Student: The target is a PH domain-containing protein from Lactobacillus mulieris, possibly just one domain of it: MRNKLSIENNNLIVEPQGLDKLWSLKNKLVIPLKHIAGATLDNTILFDKKGLRSPGTAALGYYAGSFHLNNEINFYNARKGSDIIVIQLKEEHYNRLILEIDNPRQWIDKLNNI

The starting design is a 69-residue minibinder: DEEKEEKFIAEVEAMYKEFLNNPDLDIKDTFAKAVELAKEVYSDPEELREIAIQLKIVLDYLDELRKQQ

Co-folded model of the target and the binder:
Amino acid sequence: MRNKLSIENNNLIVEPQGLDKLWSLKNKLVIPLKHIAGATLDNTILFDKKGLRSPGTAALGYYAGSFHLNNEINFYNARKGSDIIVIQLKEEHYNRLILEIDNPRQWIDKLNNI
Amino acid sequence: DEEKEEKFIAEVEAMYKEFLNNPDLDIKDTFAKAVELAKEVYSDPEELREIAIQLKIVLDYLDELRKQQ
């Protein structure tokens, strides 16, 4: 499991697990639920352009950290070939969160019913 | 070995902070120390190589950041 998701006090909590804390330079993200625009499953998104790292790592099909493309900042923590949730945000520093998580369909249902 | 991994993560996080706040620390020495800590926790050569690559990427970024301070 690369990321642990939870909901606390009307916030989505995203916690990179283990070594990903060191590579992403993030221990957790806290996103108000009202700032979530939607969530989808997209197993192919890591084949798309990601932009410039700032800061981020990209090696061997694994992507972690912040990437800038087309005036957007996206947070990645996912490996190619996994089930990947894409969380669209509004009024946040990050425009999208691209995450490998457990039970992605359950979380998609939950986040789309806010 | 969850406990060993957590200790390693905490030690490297502390090294990141120290490296940022002390321009006298040499990046090569800091990198070597972090790799030696990783060897105490991880034994798979392929995994250690990936950890070293990622450590170097992050330390190069922090070196640029501390030069801007």
């Amino acid at each position: 499991m690369r990321n642990k998701l939870s909901i606390e006090n009307n916030n989505l909590i995203v916690e990179p697990q283990g070594l990903d804390k060191l590579w992403s330079l993030k221990n957790k993200l806290v996103i108000p639920l009202k700032h979530i625009a939607g969530a989808t499953l997209d197993n192919t998104i890591l084949f798309d352009k990601k932009g410039l790292r700032s800061p981020g790592t990209a090696a061997l099909g694994y992507y972690a950290g912040s990437f800038h493309l087309n005036n957007e900042i996206n947070f990645y923590n996912a490996r190619k070939g996994s089930d990947i949730i894409v969380i669209q945000l509004k009024e946040e520093h990050y425009n999208r969160l691209i995450l490998e998580i457990d039970n992605p369909r359950q979380w998609i249902d939950k986040l789309n019913n806010i | 070995d969850e406990e060993k991994e957590e200790k390693f993560i905490a030690e490297v996080e502390a090294m990141y902070k120290e490296f940022l706040n002390n321009p006298d620390l040499d990046i090569k020495d800091t990198f070597a120390k972090a790799v030696e800590l990783a060897k105490e926790v991880y034994s798979d050569p392929e995994e250690l190589r990936e950890i070293a690559i990622q450590l170097k990427i992050v330390l190069d970024y922090l070196d640029e950041l501390r030069k801007q301070q």

Where do they meet?

Tutor: The target offers a greasy helical patch of Leu19, Leu22 and Trp23, with Leu25 and Asn27 in a loop, and a strand running from Arg53 to Ala59. The binder's first helix lies against Leu19 and Leu22, while its third reaches across Trp23 to the strand. Every structure and outcome here is computed, and no binding has been measured. Each trial is compared with the template, the best design so far.

Student: The first trial puts alanine in place of the binder's Lys7, which has no steady contact, and arginine in place of Ile57, which rests on the target's Thr57. What happens?

Tutor: Computed binding is essentially unchanged, so the template stays. Ala7 also makes no steady contact, while Arg57 lies against the target's Gly56 and hydrogen-bonds to its backbone, perhaps just trading one modest contact for another.

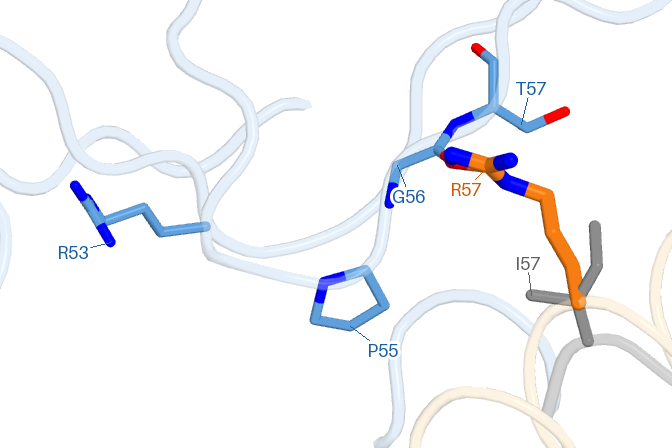
Arginine in place of Ile57 near the target's Gly56 and Thr57, with the old side chain gray, the new one orange and target residues blue. Here and below, any dashes link polar atoms that lie close in one sampled model; only those that persist from model to model count as bonds in the text.

Student: What about leucine in place of both Phe8 and Ile9? Both touch the target's Leu19, and Ile9 also meets Gly18 and Leu22.

Tutor: The modelled interaction gets weaker, and the pair is dropped. No reliable pose emerges. Leucine is still hydrophobic, so shape may matter at one or both positions.

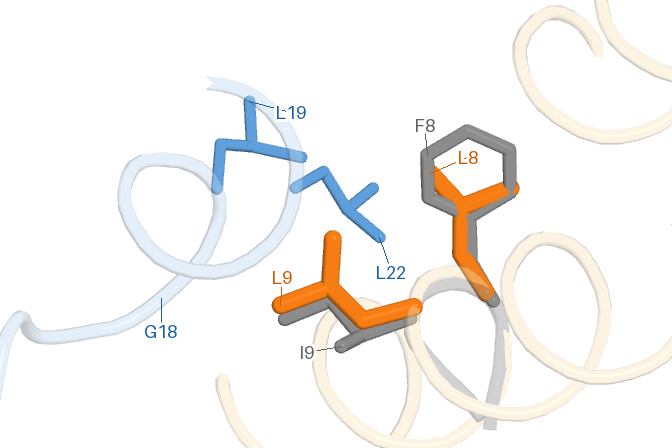
Leucines in place of Phe8 and Ile9, laid onto the template's pose beside the target's Gly18, Leu19 and Leu22.

Student: Next is glutamine in place of Glu13, which grazes the target's Lys21, Leu22 and Asn27, with arginine again in place of Ile57, the neighbor of Thr57.

Tutor: Computed binding goes up sharply, and this becomes the template. Gln13 rests on Leu22 and hydrogen-bonds to Asn27, and Arg57 touches the target's Ala58. The binder's Phe8 also gains Leu22, and Ile9 gains Lys21. Since Arg57 made little difference earlier, Gln13 is the likelier cause: a neutral amide may sit beside a greasy patch more easily than a charge.

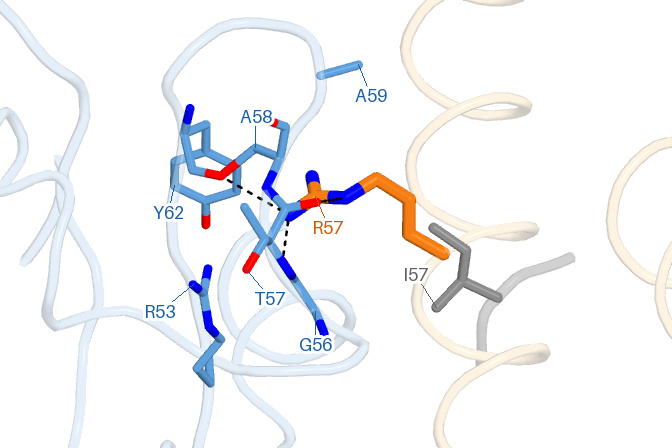
Arginine in place of Ile57, with the target's Arg53, Thr57 and Ala58.

Student: Tyr16 covers the target's Leu22 and Leu25 and hydrogen-bonds to Leu22's backbone, while Tyr61 lies on Leu25 and Pro55. What about methionine in place of Tyr16 and phenylalanine in place of Tyr61?

Tutor: The calculation strongly disfavors them, and neither is kept. With no trustworthy pose, I can only suggest that losing the ring at 16, or one or both hydroxyls, is costly.

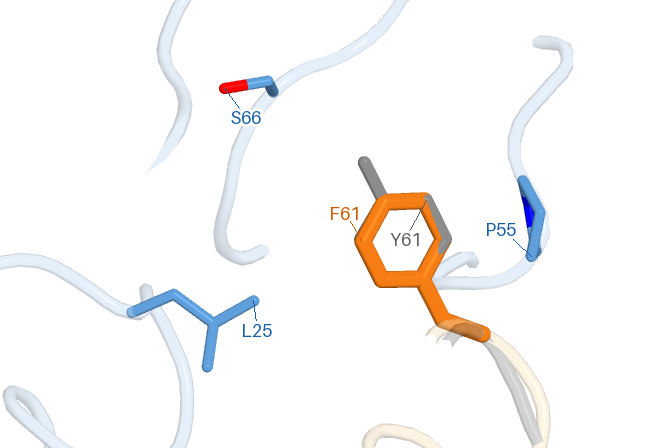
Phenylalanine in place of Tyr61, laid onto the template's pose near the target's Leu25 and Pro55.

Student: And histidine in place of Arg57, which touches the target's Ala58, with methionine in place of Tyr61, over Leu25 and Pro55?

Tutor: Predicted affinity hardly moves, and the template stands. His57 hydrogen-bonds to the target's Arg53, Thr57 and Ala58 backbone, and the binder's Gln54 bonds to Thr57. But Met61 keeps only Pro55, and contacts with Leu22, Leu25 and Tyr62 are lost elsewhere. Gains and losses may cancel.

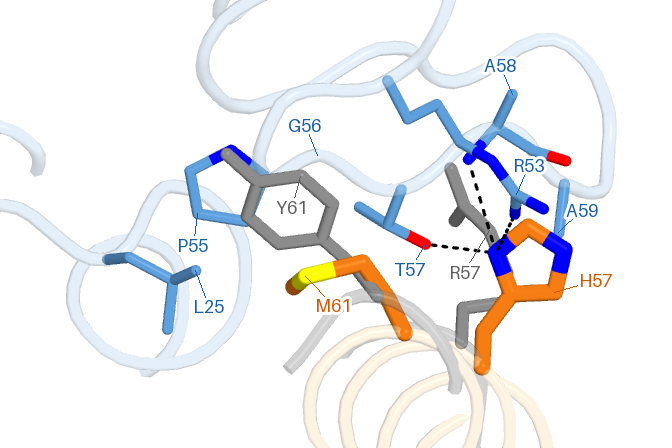
Histidine in place of Arg57 and methionine in place of Tyr61, with the target's Arg53, Pro55 and Thr57.

Student: Now serine goes in place of Gln13, which contacts the target's Leu22 and Asn27, and leucine in place of Tyr61, again over Leu25 and Pro55.

Tutor: This is expected to reduce affinity greatly, so the template is retained. The binder has no dependable placement. Serine may be too short to reach Asn27, though Leu61 could share the blame.

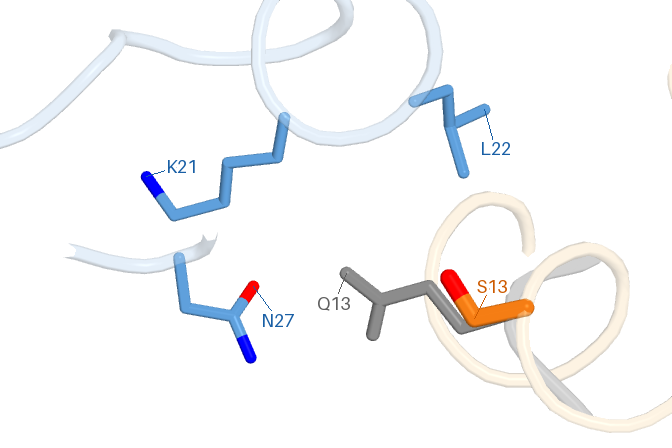
Serine in place of Gln13, laid onto the template's pose by the target's Lys21, Leu22 and Asn27.

Student: What of tryptophan in place of Ile51, which nestles against the target's Leu19 and Trp23, and tyrosine in place of Glu64, which has no steady partner?

Tutor: Computed binding drops steeply, and both are discarded. No convincing complex forms in the model. Ile51 already fills a spot on the hydrophobic patch, so a large indole plausibly crowds it, but the two substitutions aren't separated.

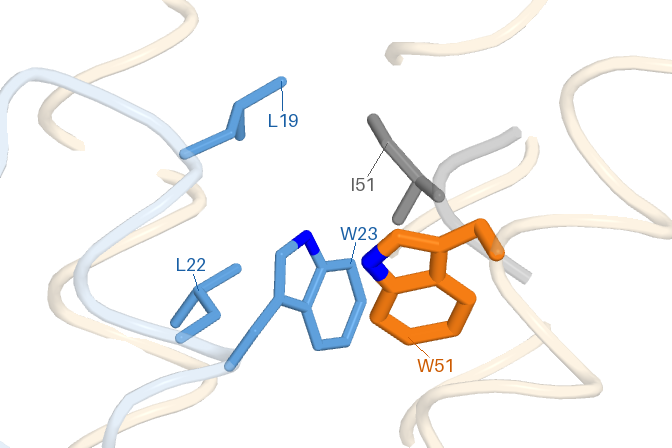
Tryptophan in place of Ile51, with the target's Leu19, Leu22 and Trp23.

Student: Then comes asparagine in place of Gln54, which touches the target's Trp23 and Tyr62, and glutamine in place of the unpartnered Glu64.

Tutor: The calculation favors this pair, and it becomes the template. Asn54 keeps only Trp23, Gln64 has no steady contact, and the binder's Gln13 slips off Leu22. The contacts don't explain the gain.

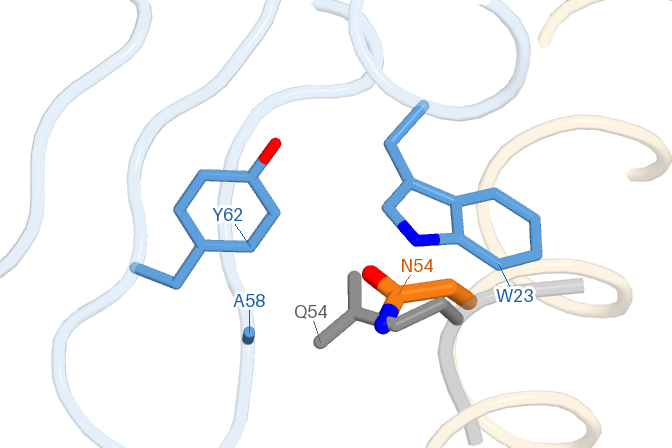
Asparagine in place of Gln54, near the target's Trp23, Ala58 and Tyr62.

Student: Ile9 now spans the target's Gly18, Leu19, Lys21 and Leu22, and the binder's Tyr42 touches Leu19. How about threonine in place of Ile9 and phenylalanine in place of Tyr42?

Tutor: The modelled interaction is about as strong as before, so the template is unchanged. Thr9 holds only Leu22, Phe42 keeps Leu19, and Gln13 regains Leu22. Threonine branches near the backbone like isoleucine, which may help it substitute, and the hydroxyl at 42 looks dispensable.

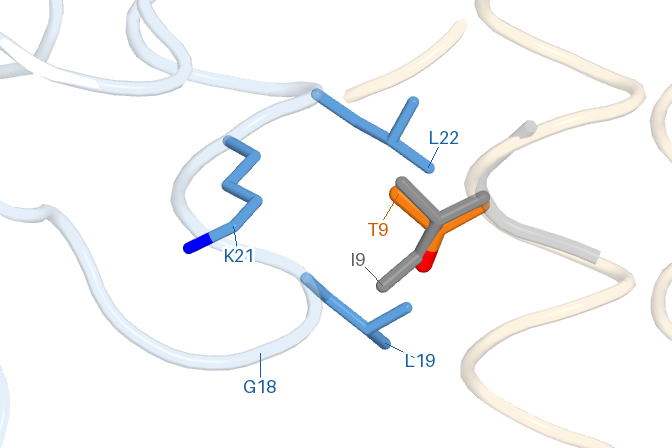
Threonine in place of Ile9, with the target's Gly18, Leu19, Lys21 and Leu22.

Student: Consider aspartate in place of Glu5, which brushes the target's Gly18 and Leu19, and asparagine in place of Leu62, which just reaches Leu25.

Tutor: The modelled interaction gets much weaker, and neither carries forward. Asp5 only grazes Gly18, and Asn62 has no steady contact. The binder's Tyr16 also loses Leu22 and Leu25, hydrogen bond included. Leu62 may help support that hydrophobic cluster, though Asp5 can't be cleared.

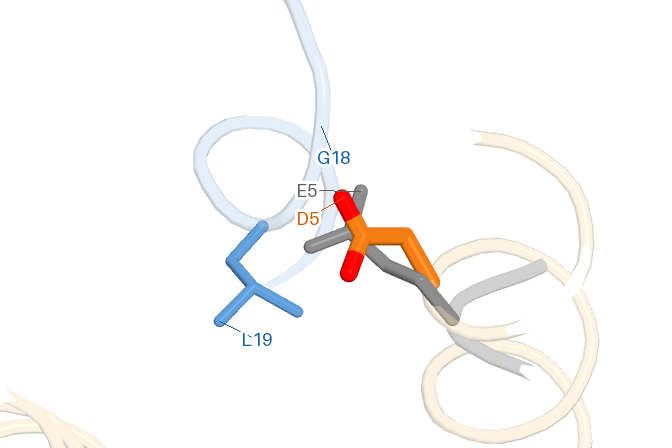
Aspartate in place of Glu5, beside the target's Gly18 and Leu19.

Student: What about serine in place of both Glu5, at the fringe of the target's Gly18 and Leu19, and Tyr61, on Leu25 and Pro55?

Tutor: A large rise in computed binding makes this the template. Ser5 has no steady contact. Ser61 touches Arg53 and Pro55 and hydrogen-bonds to the backbone of the target's Gly56. The binder's Asn54 now rests on and bonds to Thr57, and the backbone of its Arg57 bonds to Arg53. A small side chain may let the helix settle closer to the strand, though removing Glu5's charge could contribute.

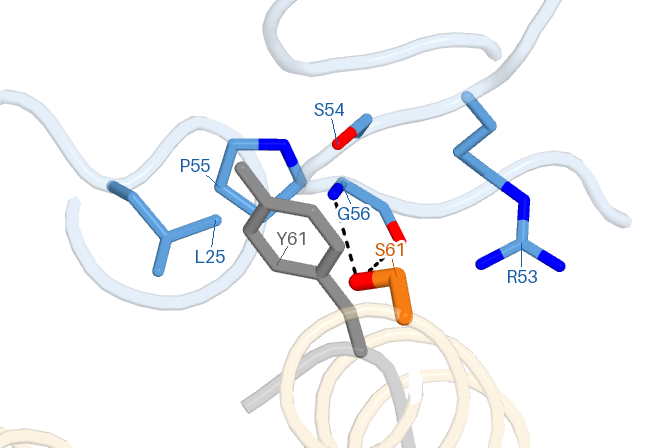
Serine in place of Tyr61, with the target's Arg53, Pro55 and Gly56.

Student: Next, valine goes in place of Asn54, which touches the target's Trp23 and bonds to Thr57, and tryptophan in place of Val58, which sits against Trp23, Leu25 and Gly56.

Tutor: These are heavily disfavored by the calculation and are set aside. The pose is too uncertain to read. Valine's side chain cannot hydrogen-bond, and tryptophan probably overfills the space at 58; either could be responsible.

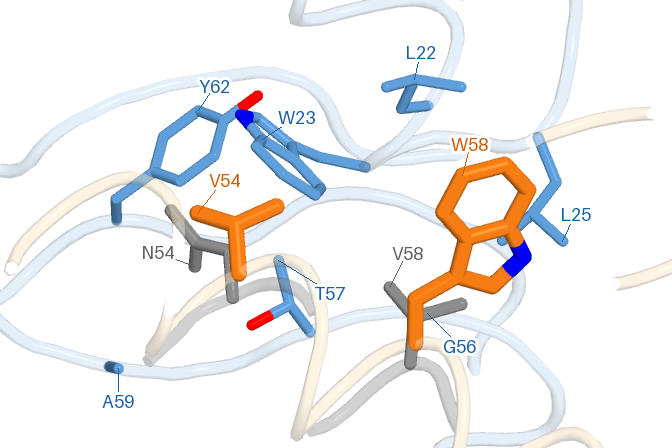
Valine in place of Asn54 and tryptophan in place of Val58, laid onto the template's pose near the target's Trp23, Leu25 and Thr57.

Student: Suppose glutamine goes in place of Asn54, on the target's Trp23 and Thr57, and alanine in place of Arg57, which touches Thr57 and Arg53 and bonds to the latter through its own backbone.

Tutor: Computed binding holds level, and the template remains. Gln54 keeps those contacts and adds a bond to the backbone of the target's Ala59. Ala57 preserves the bond to Arg53, which needs no particular side chain, and removes a positive charge close to another. Either amide seems to serve at 54.

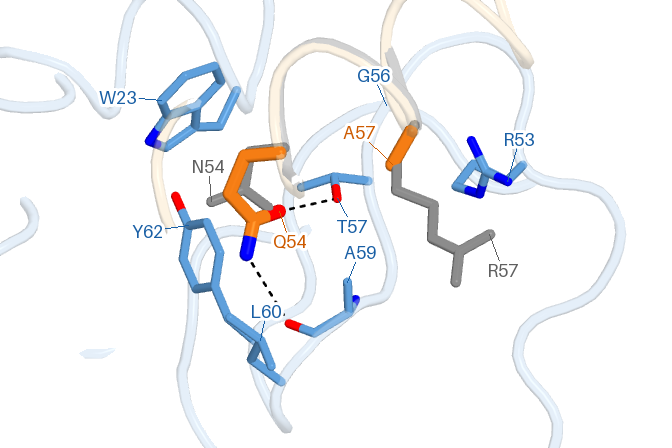
Glutamine in place of Asn54 and alanine in place of Arg57, with the target's Trp23, Arg53, Thr57 and Ala59.

Student: And asparagine in place of Arg57, against the target's Arg53 and Thr57, with tyrosine in place of Ser61, which touches Arg53 and Pro55 and bonds to Gly56?

Tutor: Predicted affinity falls a long way, so the template keeps its place. Tyr61 returns to Leu25 and Pro55, Asn57 touches only Pro55, and the bonds to Gly56 and Arg53 disappear. Neighboring binder residues lose contacts too. Since position 57 accepts quite different residues, the bulky ring is the likelier culprit, perhaps propping the helix away.

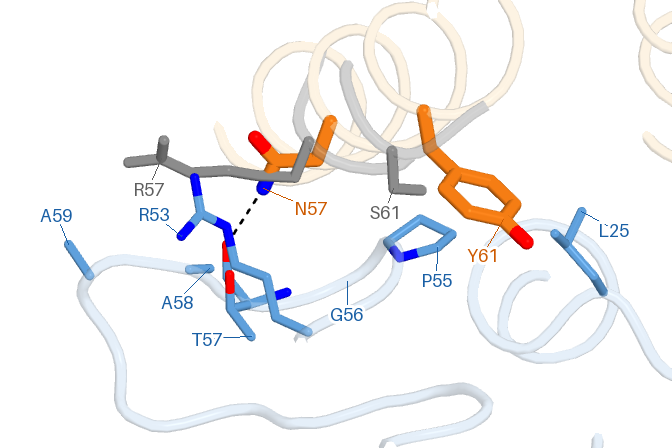
Asparagine in place of Arg57 and tyrosine in place of Ser61, with the target's Leu25, Arg53, Pro55 and Gly56.

Student: How about lysine in place of Gln13, the hydrogen-bond partner of the target's Asn27, and glutamine in place of Leu55, which leans on Trp23?

Tutor: The pair is expected to reduce affinity markedly and isn't adopted. No credible pose is found. Lysine would bring a positive charge near the target's Lys21, and glutamine a polar group against Trp23, so both are plausible causes.

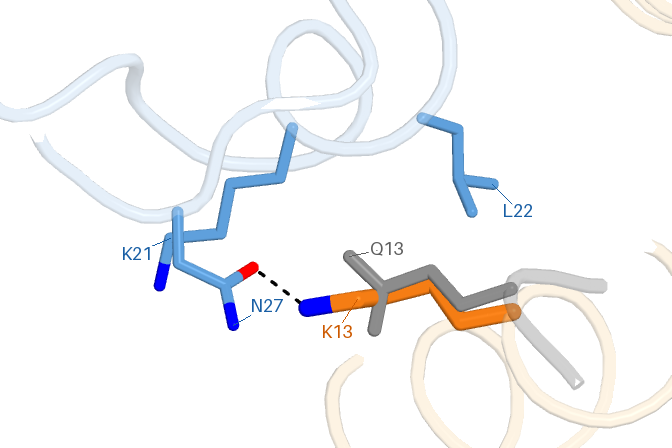
Lysine in place of Gln13, near the target's Lys21, Leu22 and Asn27.

Student: Now lysine goes in place of Glu47, which skims the target's Leu19, and isoleucine in place of Leu55, on Trp23.

Tutor: The calculation has no real preference, leaving the template as it is. Lys47 is just as peripheral, which may be why reversing the charge matters little. Ile55 still supplies a nonpolar surface for Trp23.

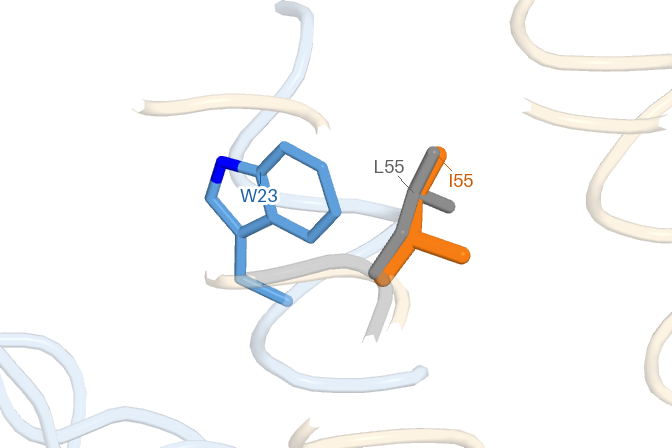
Isoleucine in place of Leu55, beside the target's Trp23.

Student: What about lysine in place of Arg57, by the target's Arg53 and Thr57, and phenylalanine in place of Leu62, which now rests on Leu25 and Pro55?

Tutor: Little changes in computed binding, and the template stays. Lys57 keeps the backbone bond and the like charge near Arg53, and also touches Ala59. Phe62 covers the same two residues as leucine. Each apparently preserves the chemistry it replaces.

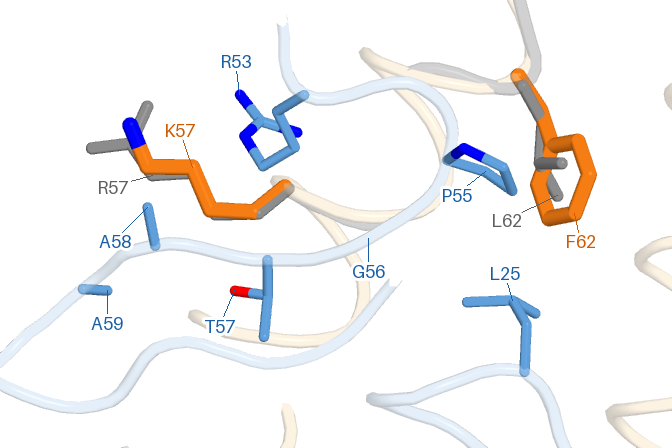
Lysine in place of Arg57 and phenylalanine in place of Leu62, with the target's Leu25, Arg53, Pro55 and Thr57.

Student: And phenylalanine in place of Tyr16, which bonds to the target's Leu22 backbone and covers Leu22 and Leu25, with alanine in place of Leu55, on Trp23?

Tutor: The modelled interaction stays comparable, so neither is taken up. Phe16 retains only its packing on Leu22, and Ala55 still touches Trp23. This suggests that neither the hydroxyl at 16 nor a large side chain at 55 is essential.

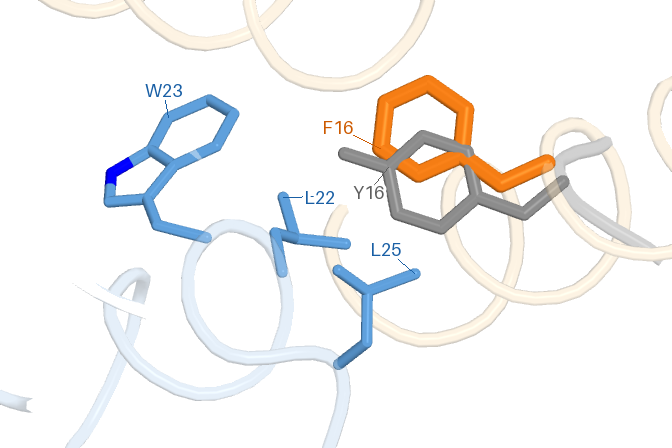
Phenylalanine in place of Tyr16, with the target's Leu22, Trp23 and Leu25.

Student: Which design comes out best overall?

Tutor: The one carrying Ser5, Gln13, Asn54, Arg57, Ser61 and Gln64. Its predicted binding is far stronger than the starting design's, and its interface is modelled with confidence. Its sequence is: DEEKSEKFIAEVQAMYKEFLNNPDLDIKDTFAKAVELAKEVYSDPEELREIAINLKRVLDSLDQLRKQQ

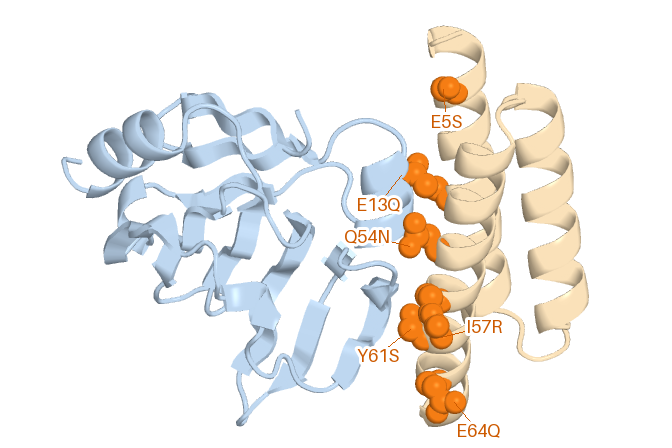
The whole final complex, with the target pale blue, the binder pale orange and side chains that differ from the start as orange spheres.

Student: So what does this target want from a binder?

Tutor: The predictions favor nonpolar cover for the target's Leu19, Leu22, Trp23 and Leu25. The binder supplies it through Phe8, Ile9, Val12, an aromatic ring at 16, Ile51, Val58, and nonpolar residues at 55 and 62. Around that core they favor neutral hydrogen-bonding groups: glutamine at 13 for the target's Asn27, an amide at 54 for Thr57, and a small serine at 61 for the Gly56 backbone. Binder positions 47 and 57 look fairly permissive.

The calculation disfavors designs with tryptophan at 51 or 58, polar residues at 55 or 62, serine or lysine at 13, leucines at both 8 and 9, or tyrosine restored at 61. Since substitutions always come in pairs, each individual preference remains an inference.